The starting design is an 88-residue helical minibinder set against RutF, a bacterial NADH-FMN oxidoreductase of the flavin reductase (DIM6/NTAB) family.

Target sequence: MRKDLGVKAYLYPQPTLVIATYNEDGSTNAMVAAWGSISDTNQVAIYVAHSHKTMPNILARKAFTVSMATAKNIKAIDYLGVTSGNKVADKFAHSGLTSVKSAHVDAPLIAELPLALECKLVSYDEDSELLLGEIVNVSVDDSALDETGKLSVEKLAPVCYDSAGHGYYVMERRVGNAFSDGKLL

Starting binder sequence: SGAVAETLAILQAVYALSAGMDTFSRDSMESLIEELEKYVRAGEDLSEIKKARFRRSFDILKERAAFDDSEAGRQMRAGFEEAMDILR

Predicted structure:
């Protein structure tokens, strides 16, 4: 029996994204976002509240990175998501994660997160709170590559967020082959 | 407008109950209060896009308050829901 749940933002799956930036003093800040997507072949679109420390940092530096959250580091990642960088200046250091300089953008990489989109600011609309970033490089730790050097989603094991149950889930099981299975009908 | 002033009053009351919330959420409420105060002072209404943005922020904050089973937690969640209803 179909039931009405009313107006809910239940779009699944939603990747758990970690956005990293430099503060004015050069230290690292990071936050968690769940409302993000690819908006062009070289562009990411993420909704980020204008009140978060991340937005002044991006406007000043014109750069940010977007990393895929992982199960291994989920406590540290969730800590970043529940702690204000405006209230706790050293929250990134307290998370225990490691900041590394990017060779491509004026924004930090997070050593423990294997896949990152290195972005330059395209635009931010304060009313819609939509952040657009140009992807100028994708960096990956080789632990997320298969034996042929291709990105392996099984090895990356990206984390998704479930807003109904407040849970983090890992993408684990391949169920078909795109551009192929439909040809068998 | 009356809807903006009513929303502000509700959010201020919720903030007064929020000592147990995480600092990210409390900072978000402070920023929203400050922004609503500007609209009230200016006598301005919210556009449909800004209403949607405020409703999104309130829904996120309500979700973050879901782990508080106290009377304060219940009052906060009810306040966020009421604020969203006013801006619909």
């Amino acid at each position: 029996m179909r039931k009405d749940l009313g107006v809910k933002a239940y779009l699944y799956p939603q990747p758990t994204l970690v956005i990293a930036t430099y503060n004015e003093d050069g230290s690292t800040n990071a936050m968690v976002a769940a409302w993000g997507s690819i908006s062009d072949t070289n562009q990411v679109a993420i909704y980020v509240a204008h009140s978060h420390k991340t937005m002044p940092n991006i406007l000043a530096r014109k750069a940010f990175t977007v990393s895929m959250a992982t199960a291994k580091n989920i406590k540290a990642i969730d800590y970043l998501g529940v702690t204000s960088g405006n209230k706790v200046a050293d929250k990134f250091a307290h998370s225990g994660l490691t900041s590394v300089k990017s060779a491509h953008v004026d924004a930090p990489l997070i050593a423990e997160l294997p896949l990152a989109l290195e972005c330059k600011l395209v635009s931010y609309d304060e009313d819609s709170e939509l952040l657009l970033g140009e992807i100028v490089n994708v960096s990956v730790d080789d632990s997320a590559l298969d034996e042929t050097g291709k990105l392996s989603v099984e090895k990356l094991a990206p984390v998704c967020y479930d807003s109904a149950g407040h849970g983090y889930y890992v993408m684990e099981r391949r169920v078909g082959n795109a551009f192929s299975d439909g040809k068998l009908l | 407008s009356g809807a903006v002033a009513e929303t502000l009053a509700i959010l201020q009351a919720v903030y007064a109950l929020s000592a147990g919330m995480d600092t990210f959420s409390r900072d978000s409420m402070e920023s929203l209060i400050e922004e609503l105060e500007k609209y009230v002072r200016a006598g301005e209404d919210l556009s449909e896009i800004k209403k949607a943005r405020f409703r999104r922020s309130f829904d996120i904050l309500k979700e973050r308050a879901a782990f508080d089973d106290s009377e304060a937690g219940r009052q906060m969640r009810a306040g966020f829901e009421e604020a969203m209803d006013i801006l619909r």

All structures and binding effects described here are model predictions, and none is an experimental finding.

The binder's second helix lies along target residues V82 to K87. Binder F24 rests against target H52 and V82 to S84, binder D27 hydrogen bonds to target S84 and N86, and binder E30 pairs with target K87. The third helix offers K50, R53 and R56 to the target's acidic D127 and E129. Further along, binder E63 hydrogen bonds to target Y161 and H166, and binder F67, in the following loop, leans on H166. Mutations are always in the binder, and each step is compared with the reference, the best design up to that point.

Step 1 combines I49->V, D59->L and F67->Y, and predicted binding improves greatly. On the third helix, the smaller V49 keeps the contact with target D127 and adds S128. D59 had no steady partner, whereas L59 lies against target W35, whose indole ring is a natural match for a hydrophobic side chain. Y67 stays on target H166 and adds a hydrogen bond to its backbone. Binder R53 loses its hydrogen bonds to target H50 and E126, but the net change is favorable. No single mutation can be credited, and all three pass into the reference.

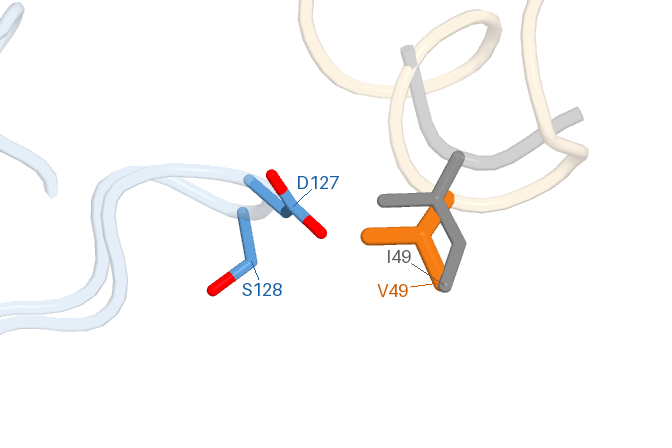
I49->V beside target D127 and S128, with the old side chain in gray, the new one in orange and target residues in blue. Only one of the repeated predictions is pictured each time, with dashes for its possible hydrogen bonds; only those that persist from model to model count as bonds in the text.

In step 2, R53->K makes predicted binding stronger. The arginine, on the third helix, forms a salt bridge with target E129, touches S128 and hydrogen bonds to the backbone of D127. Lysine keeps only the contact and salt bridge with E129. The contacts do not explain the gain, though a slimmer cation may fit this acidic loop more easily. K53 is carried forward.

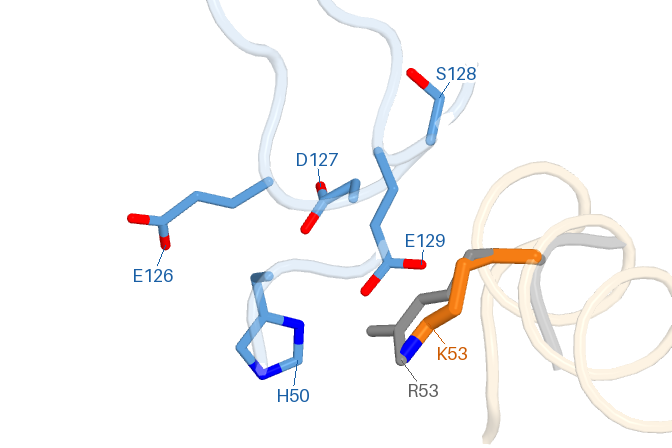
R53->K with target H50 and E126 to E129.

Step 3 makes D22->N, F24->L and Y67->A, and the computed verdict is strongly destabilizing for binding. The model cannot place this variant reliably, so only the old contacts can be read. D22 touches target V82, F24 spreads over target M31, H52 and G81 to T83, and Y67 holds target H166. Losing aromatic rings at both ends of the interface is a plausible cause, but the mutations are not separated. The reference stands.

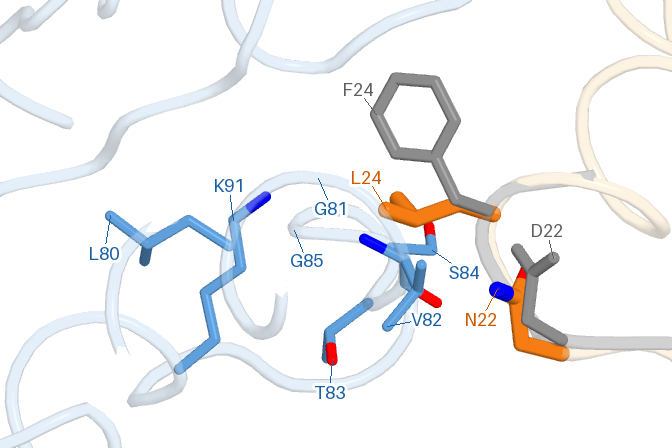
F24->L and D22->N laid onto the earlier design's pose, near target L80 to G85.

Introducing E63->D in step 4 lowers the predicted affinity. In the reference, E63 extends from the third helix to hydrogen bond with target Y161 and S163 while lying against H166. Aspartate has the same charge but is one methylene shorter, and it retains only the H166 contact. Charge alone thus appears insufficient without the reach. E63 stays.

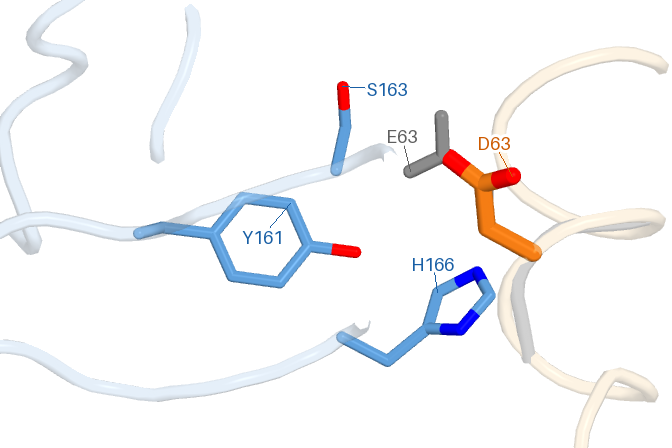
E63->D with target Y161, S163 and H166.

With E30->S, R56->F and A66->G in step 5, the binder is predicted to hold the target far more loosely. S30 gives up the salt bridge to target K87, although binder D27 picks one up. F56 still meets target W35 but loses Y47 and the hydrogen bond to the S128 backbone, which a phenyl ring cannot donate. G66 hardly reaches target H166. The L59 contact with target W35 and the E63 bond to target Y161 also disappear, so the damage seems spread across the site. None of these mutations is kept.

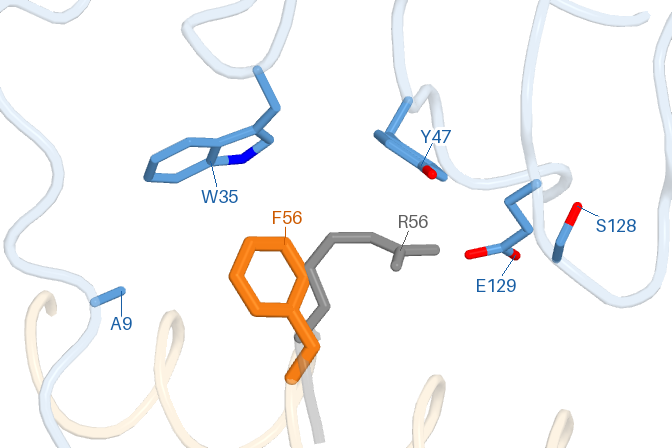
R56->F among target A9, W35, Y47, S128 and E129.

Step 6 concerns F24->Y alone, and predicted binding holds about level. Tyrosine keeps the backbone-to-backbone hydrogen bond with target V82 and most of the ring contacts, trading target M31 for S84. Binder S28 gains a hydrogen bond to target H52. The site seems to accept either ring, and the reference keeps F24.

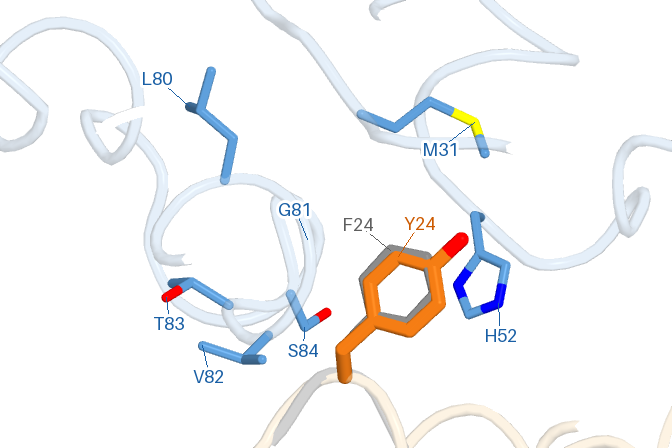
F24->Y with target M31, H52 and L80 to S84.

In step 7, E63->T makes modelled binding weaker. Threonine can form hydrogen bonds, but it is short and only grazes target Y161, S163 and H166, all of which glutamate engages. Together with the aspartate result, this suggests that the position needs a long polar side chain. E63 is retained.

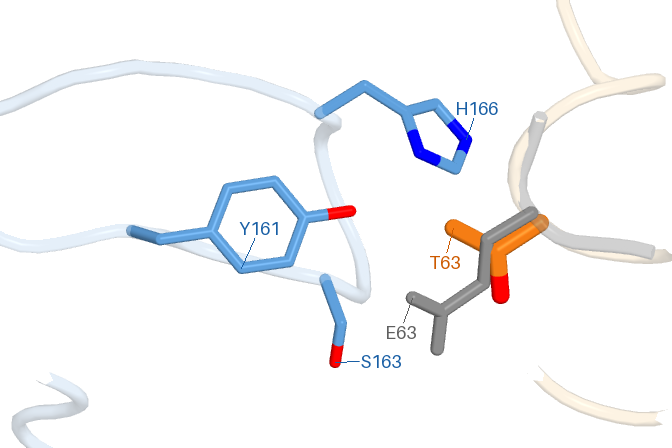
E63->T facing target Y161, S163 and H166.

Step 8 is I10->L, and the computed verdict is essentially neutral for binding. The position belongs to the first helix, and neither residue has a lasting contact with the target. Exchanging similar hydrophobic side chains away from the interface would be expected to matter little. The reference is unchanged.

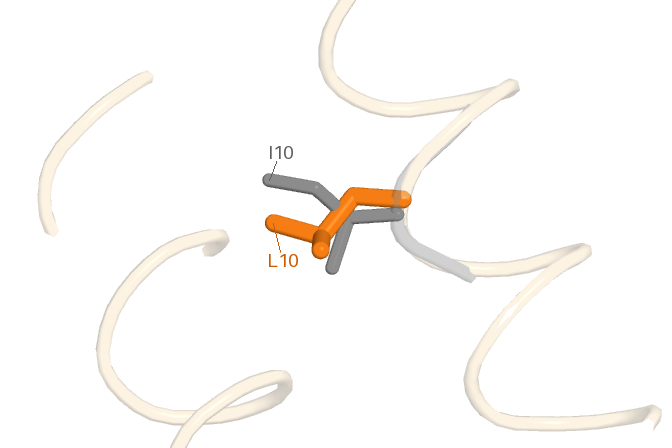
I10->L, with no target residue close enough to be drawn.

Introducing V49->I, K53->R and Y67->F in step 9 sharply lowers the predicted affinity. These reversions leave L59 as the only difference from the start, so that leucine cannot sustain the earlier gains by itself. I49 touches target D127 and S128 just as valine does, and R53 regains its bond to the D127 backbone. F67 stays against target H166 but no longer hydrogen bonds to its backbone. Step 2 already counts against arginine, and the missing tyrosine hydroxyl may add to the cost. V49, K53 and Y67 remain.

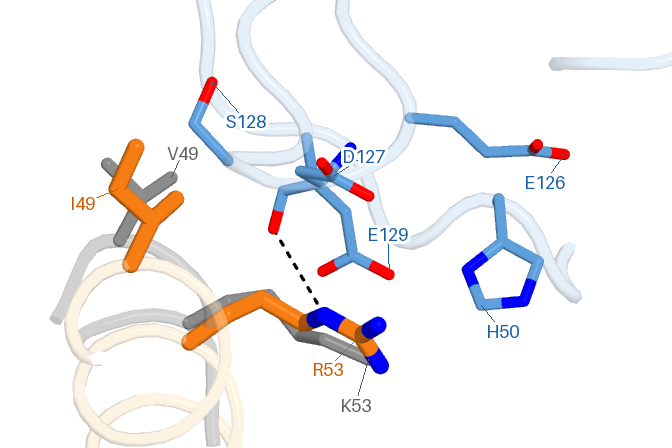
K53->R and V49->I with target H50 and E126 to E129.

Once F24->Y, K53->R and Y67->N are made in step 10, the binder is expected to bind much more loosely. Y24 hydrogen bonds to target H52, and R53 keeps the salt bridge to target E129 while reaching D127. N67, however, almost loses touch with target H166. Since Y24 alone is neutral and R53 alone carries a more moderate penalty, the loss of the ring at 67 probably contributes. The variant is set aside.

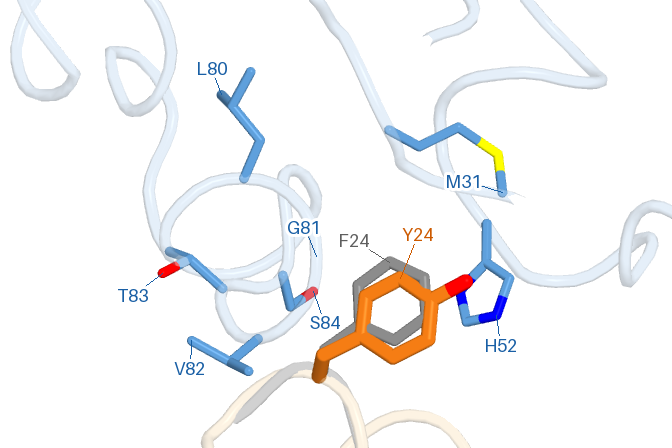
F24->Y shown against target M31, H52 and L80 to S84.

Step 11 brings together G20->D, F24->Y and R64->H, and predicted binding improves. Loop position 20 has no steady target partner as either glycine or aspartate. Y24 hydrogen bonds to target H52 and keeps its hold on V82, though it leaves M31, G81 and T83. At the end of the third helix, H64 exchanges arginine's hydrogen bond to the target G81 backbone for direct contact with V82. Y24 alone made no clear difference, so the gain presumably involves H64, D20 or the combination. All three enter the reference.

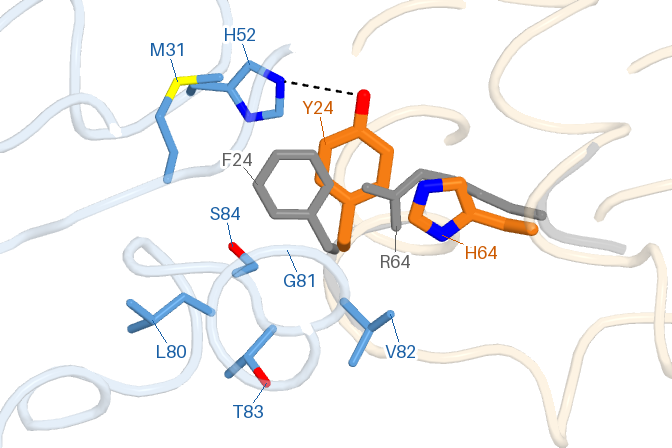
F24->Y and R64->H around target M31, H52 and L80 to S84.

In step 12, D27->S, K50->N and L59->F make predicted binding far weaker. S27 still touches target K87 but loses aspartate's hydrogen bonds to S84 and N86. The neutral N50 forfeits the salt bridge to target D127. The bulkier F59 stays on target W35 and adds A9, while binder K53 shifts toward target E126 and D127, losing its salt bridge to E129. The added hydrophobic contact apparently cannot offset the lost polar pairings. The reference does not change.

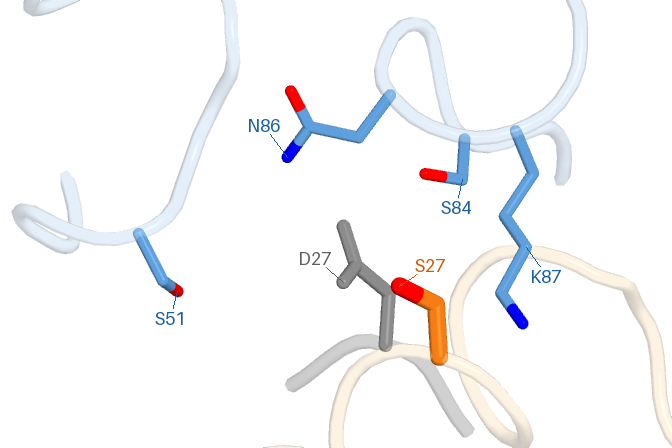
D27->S with target S51, S84, N86 and K87.

Step 13 makes E30->Y, A66->H and R88->M, and the computed verdict is heavily destabilizing, with no trustworthy bound arrangement. Tyrosine cannot supply the negative charge that E30 presents to target K87, and histidine may crowd target H166 where alanine fits. The terminal R88 only brushes target V7, so it seems the least likely cause. These are inferences from the old contacts, and the mutations are dropped.

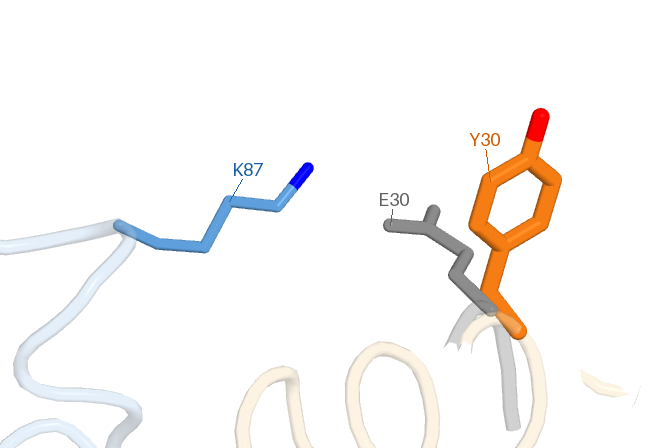
E30->Y next to target K87.

Introducing D27->T by itself in step 14 greatly lowers the predicted affinity, and the model no longer settles on a docked position. From the second helix, D27 hydrogen bonds to target S84 and N86 and sits against the positive K87. Threonine removes the carboxylate and adds a beta branch, which helices tolerate poorly. Serine also accompanied a large loss, so a small hydroxyl side chain looks like a poor substitute. D27 stays.

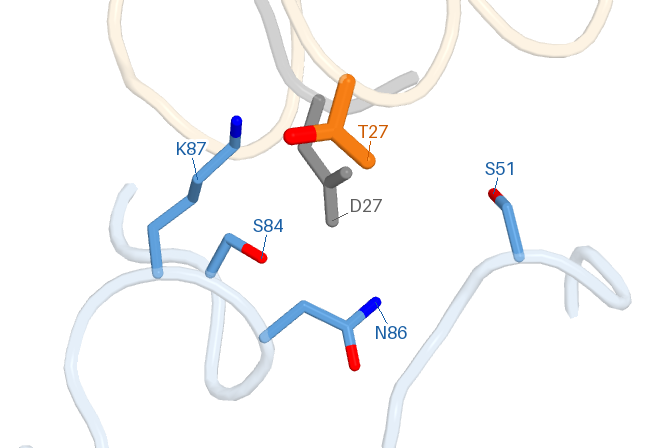
D27->T with target S51, S84, N86 and K87.

With D22->R, V49->T and R88->W in step 15, the binder is predicted to bind far more loosely, and its placement is uncertain. R22 reverses a charge beside target V82, on a stretch that also carries the positive K87. T49 puts a hydroxyl where valine meets target D127 and S128, and W88 adds bulk near target V7. Which change matters most is unresolved, and none is carried forward.

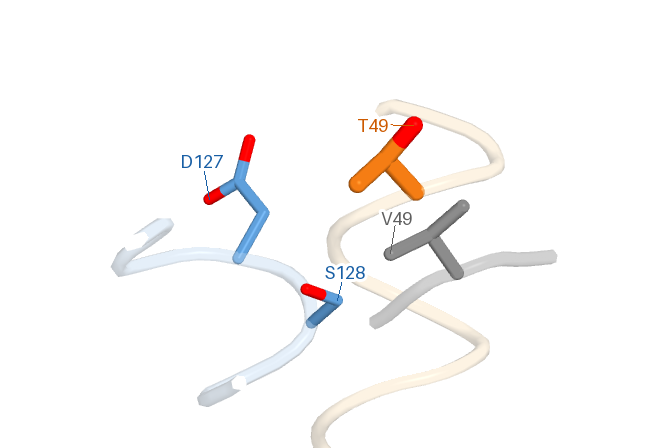
V49->T beside target D127 and S128.

Step 16 covers R56->Q, E63->V and R88->K, and predicted binding worsens greatly, leaving no dependable model of the complex. Glutamine lacks the charge and length of R56, which lies against target W35 and Y47 and bonds to the S128 backbone. Valine cannot reproduce the E63 hydrogen bond to target Y161, in keeping with the other short residues tried there. K88 is a conservative change at the margin. The reference is kept.

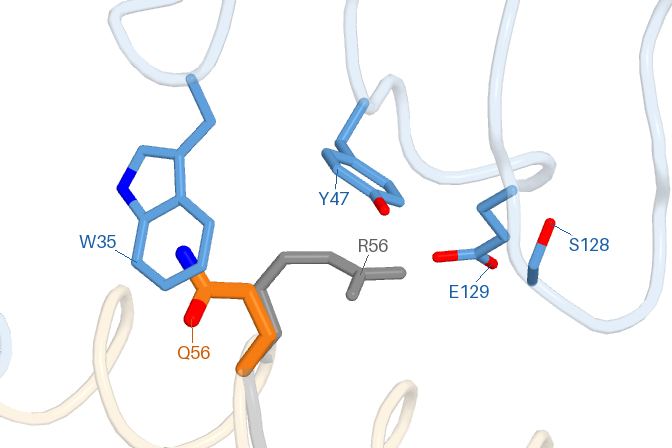
R56->Q laid onto the earlier design's pose, with target W35, Y47, S128 and E129.

In step 17, D22->F, Y24->L and A66->H make computed binding much weaker, again without a reliable placement. F22 replaces a small acid beside target V82 with a large ring, L24 lacks the hydroxyl that bonds to target H52, and H66 adds bulk against target H166. Both L24 and H66 appear in earlier variants that fared as badly, but neither is tested alone. The reference stands.

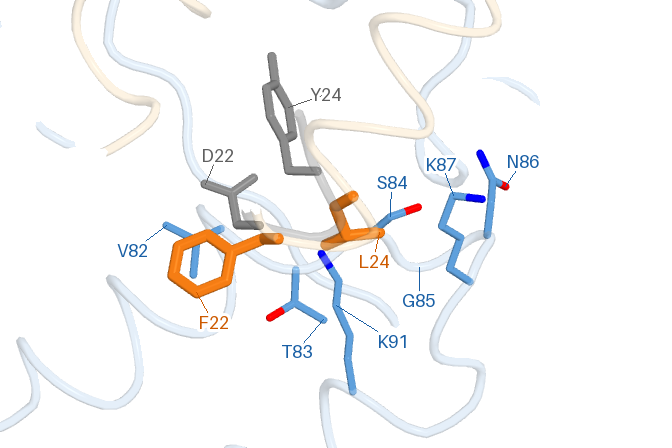
Y24->L and D22->F laid onto the earlier design's pose, along target V82 to K87.

The best design overall is the one from step 11, carrying G20->D, F24->Y, I49->V, R53->K, D59->L, R64->H and F67->Y. It is predicted to bind far better than the start, and its interface is modelled with confidence, although binder K62 sits close to the like-charged target K8.

Final binder sequence: SGAVAETLAILQAVYALSADMDTYSRDSMESLIEELEKYVRAGEDLSEVKKAKFRRSFLILKEHAAYDDSEAGRQMRAGFEEAMDILR

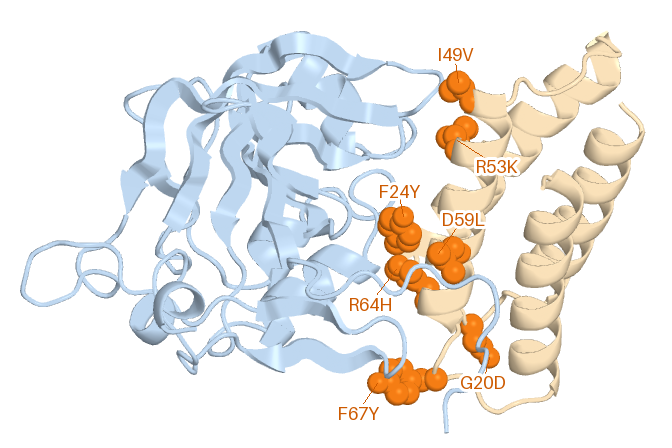
The final complex, with the target in pale blue, the binder in pale orange and side chains that differ from the start as orange spheres.

For this target, the predictions favor aspartate at binder position 27 for target S84 and N86, glutamate at 63 to reach target Y161 and S163, and lysine over arginine at 53 for target E129. Single mutations support each of these, and show that phenylalanine and tyrosine serve about equally at 24, against target H52 and V82.

Evidence from combined mutations is less certain. It favors tyrosine at 67 and alanine at 66 against target H166, leucine at 59 and arginine at 56 on target W35, valine at 49 by target D127 and S128, and histidine at 64 and aspartate at 22 near target V82. It also supports keeping the salt bridges from binder E30 to target K87 and from binder K50 to target D127. The predictions argue against shortening E63, replacing D27 with a small hydroxyl residue, removing the rings at 24 and 67, or neutralizing the charges that pair with the target.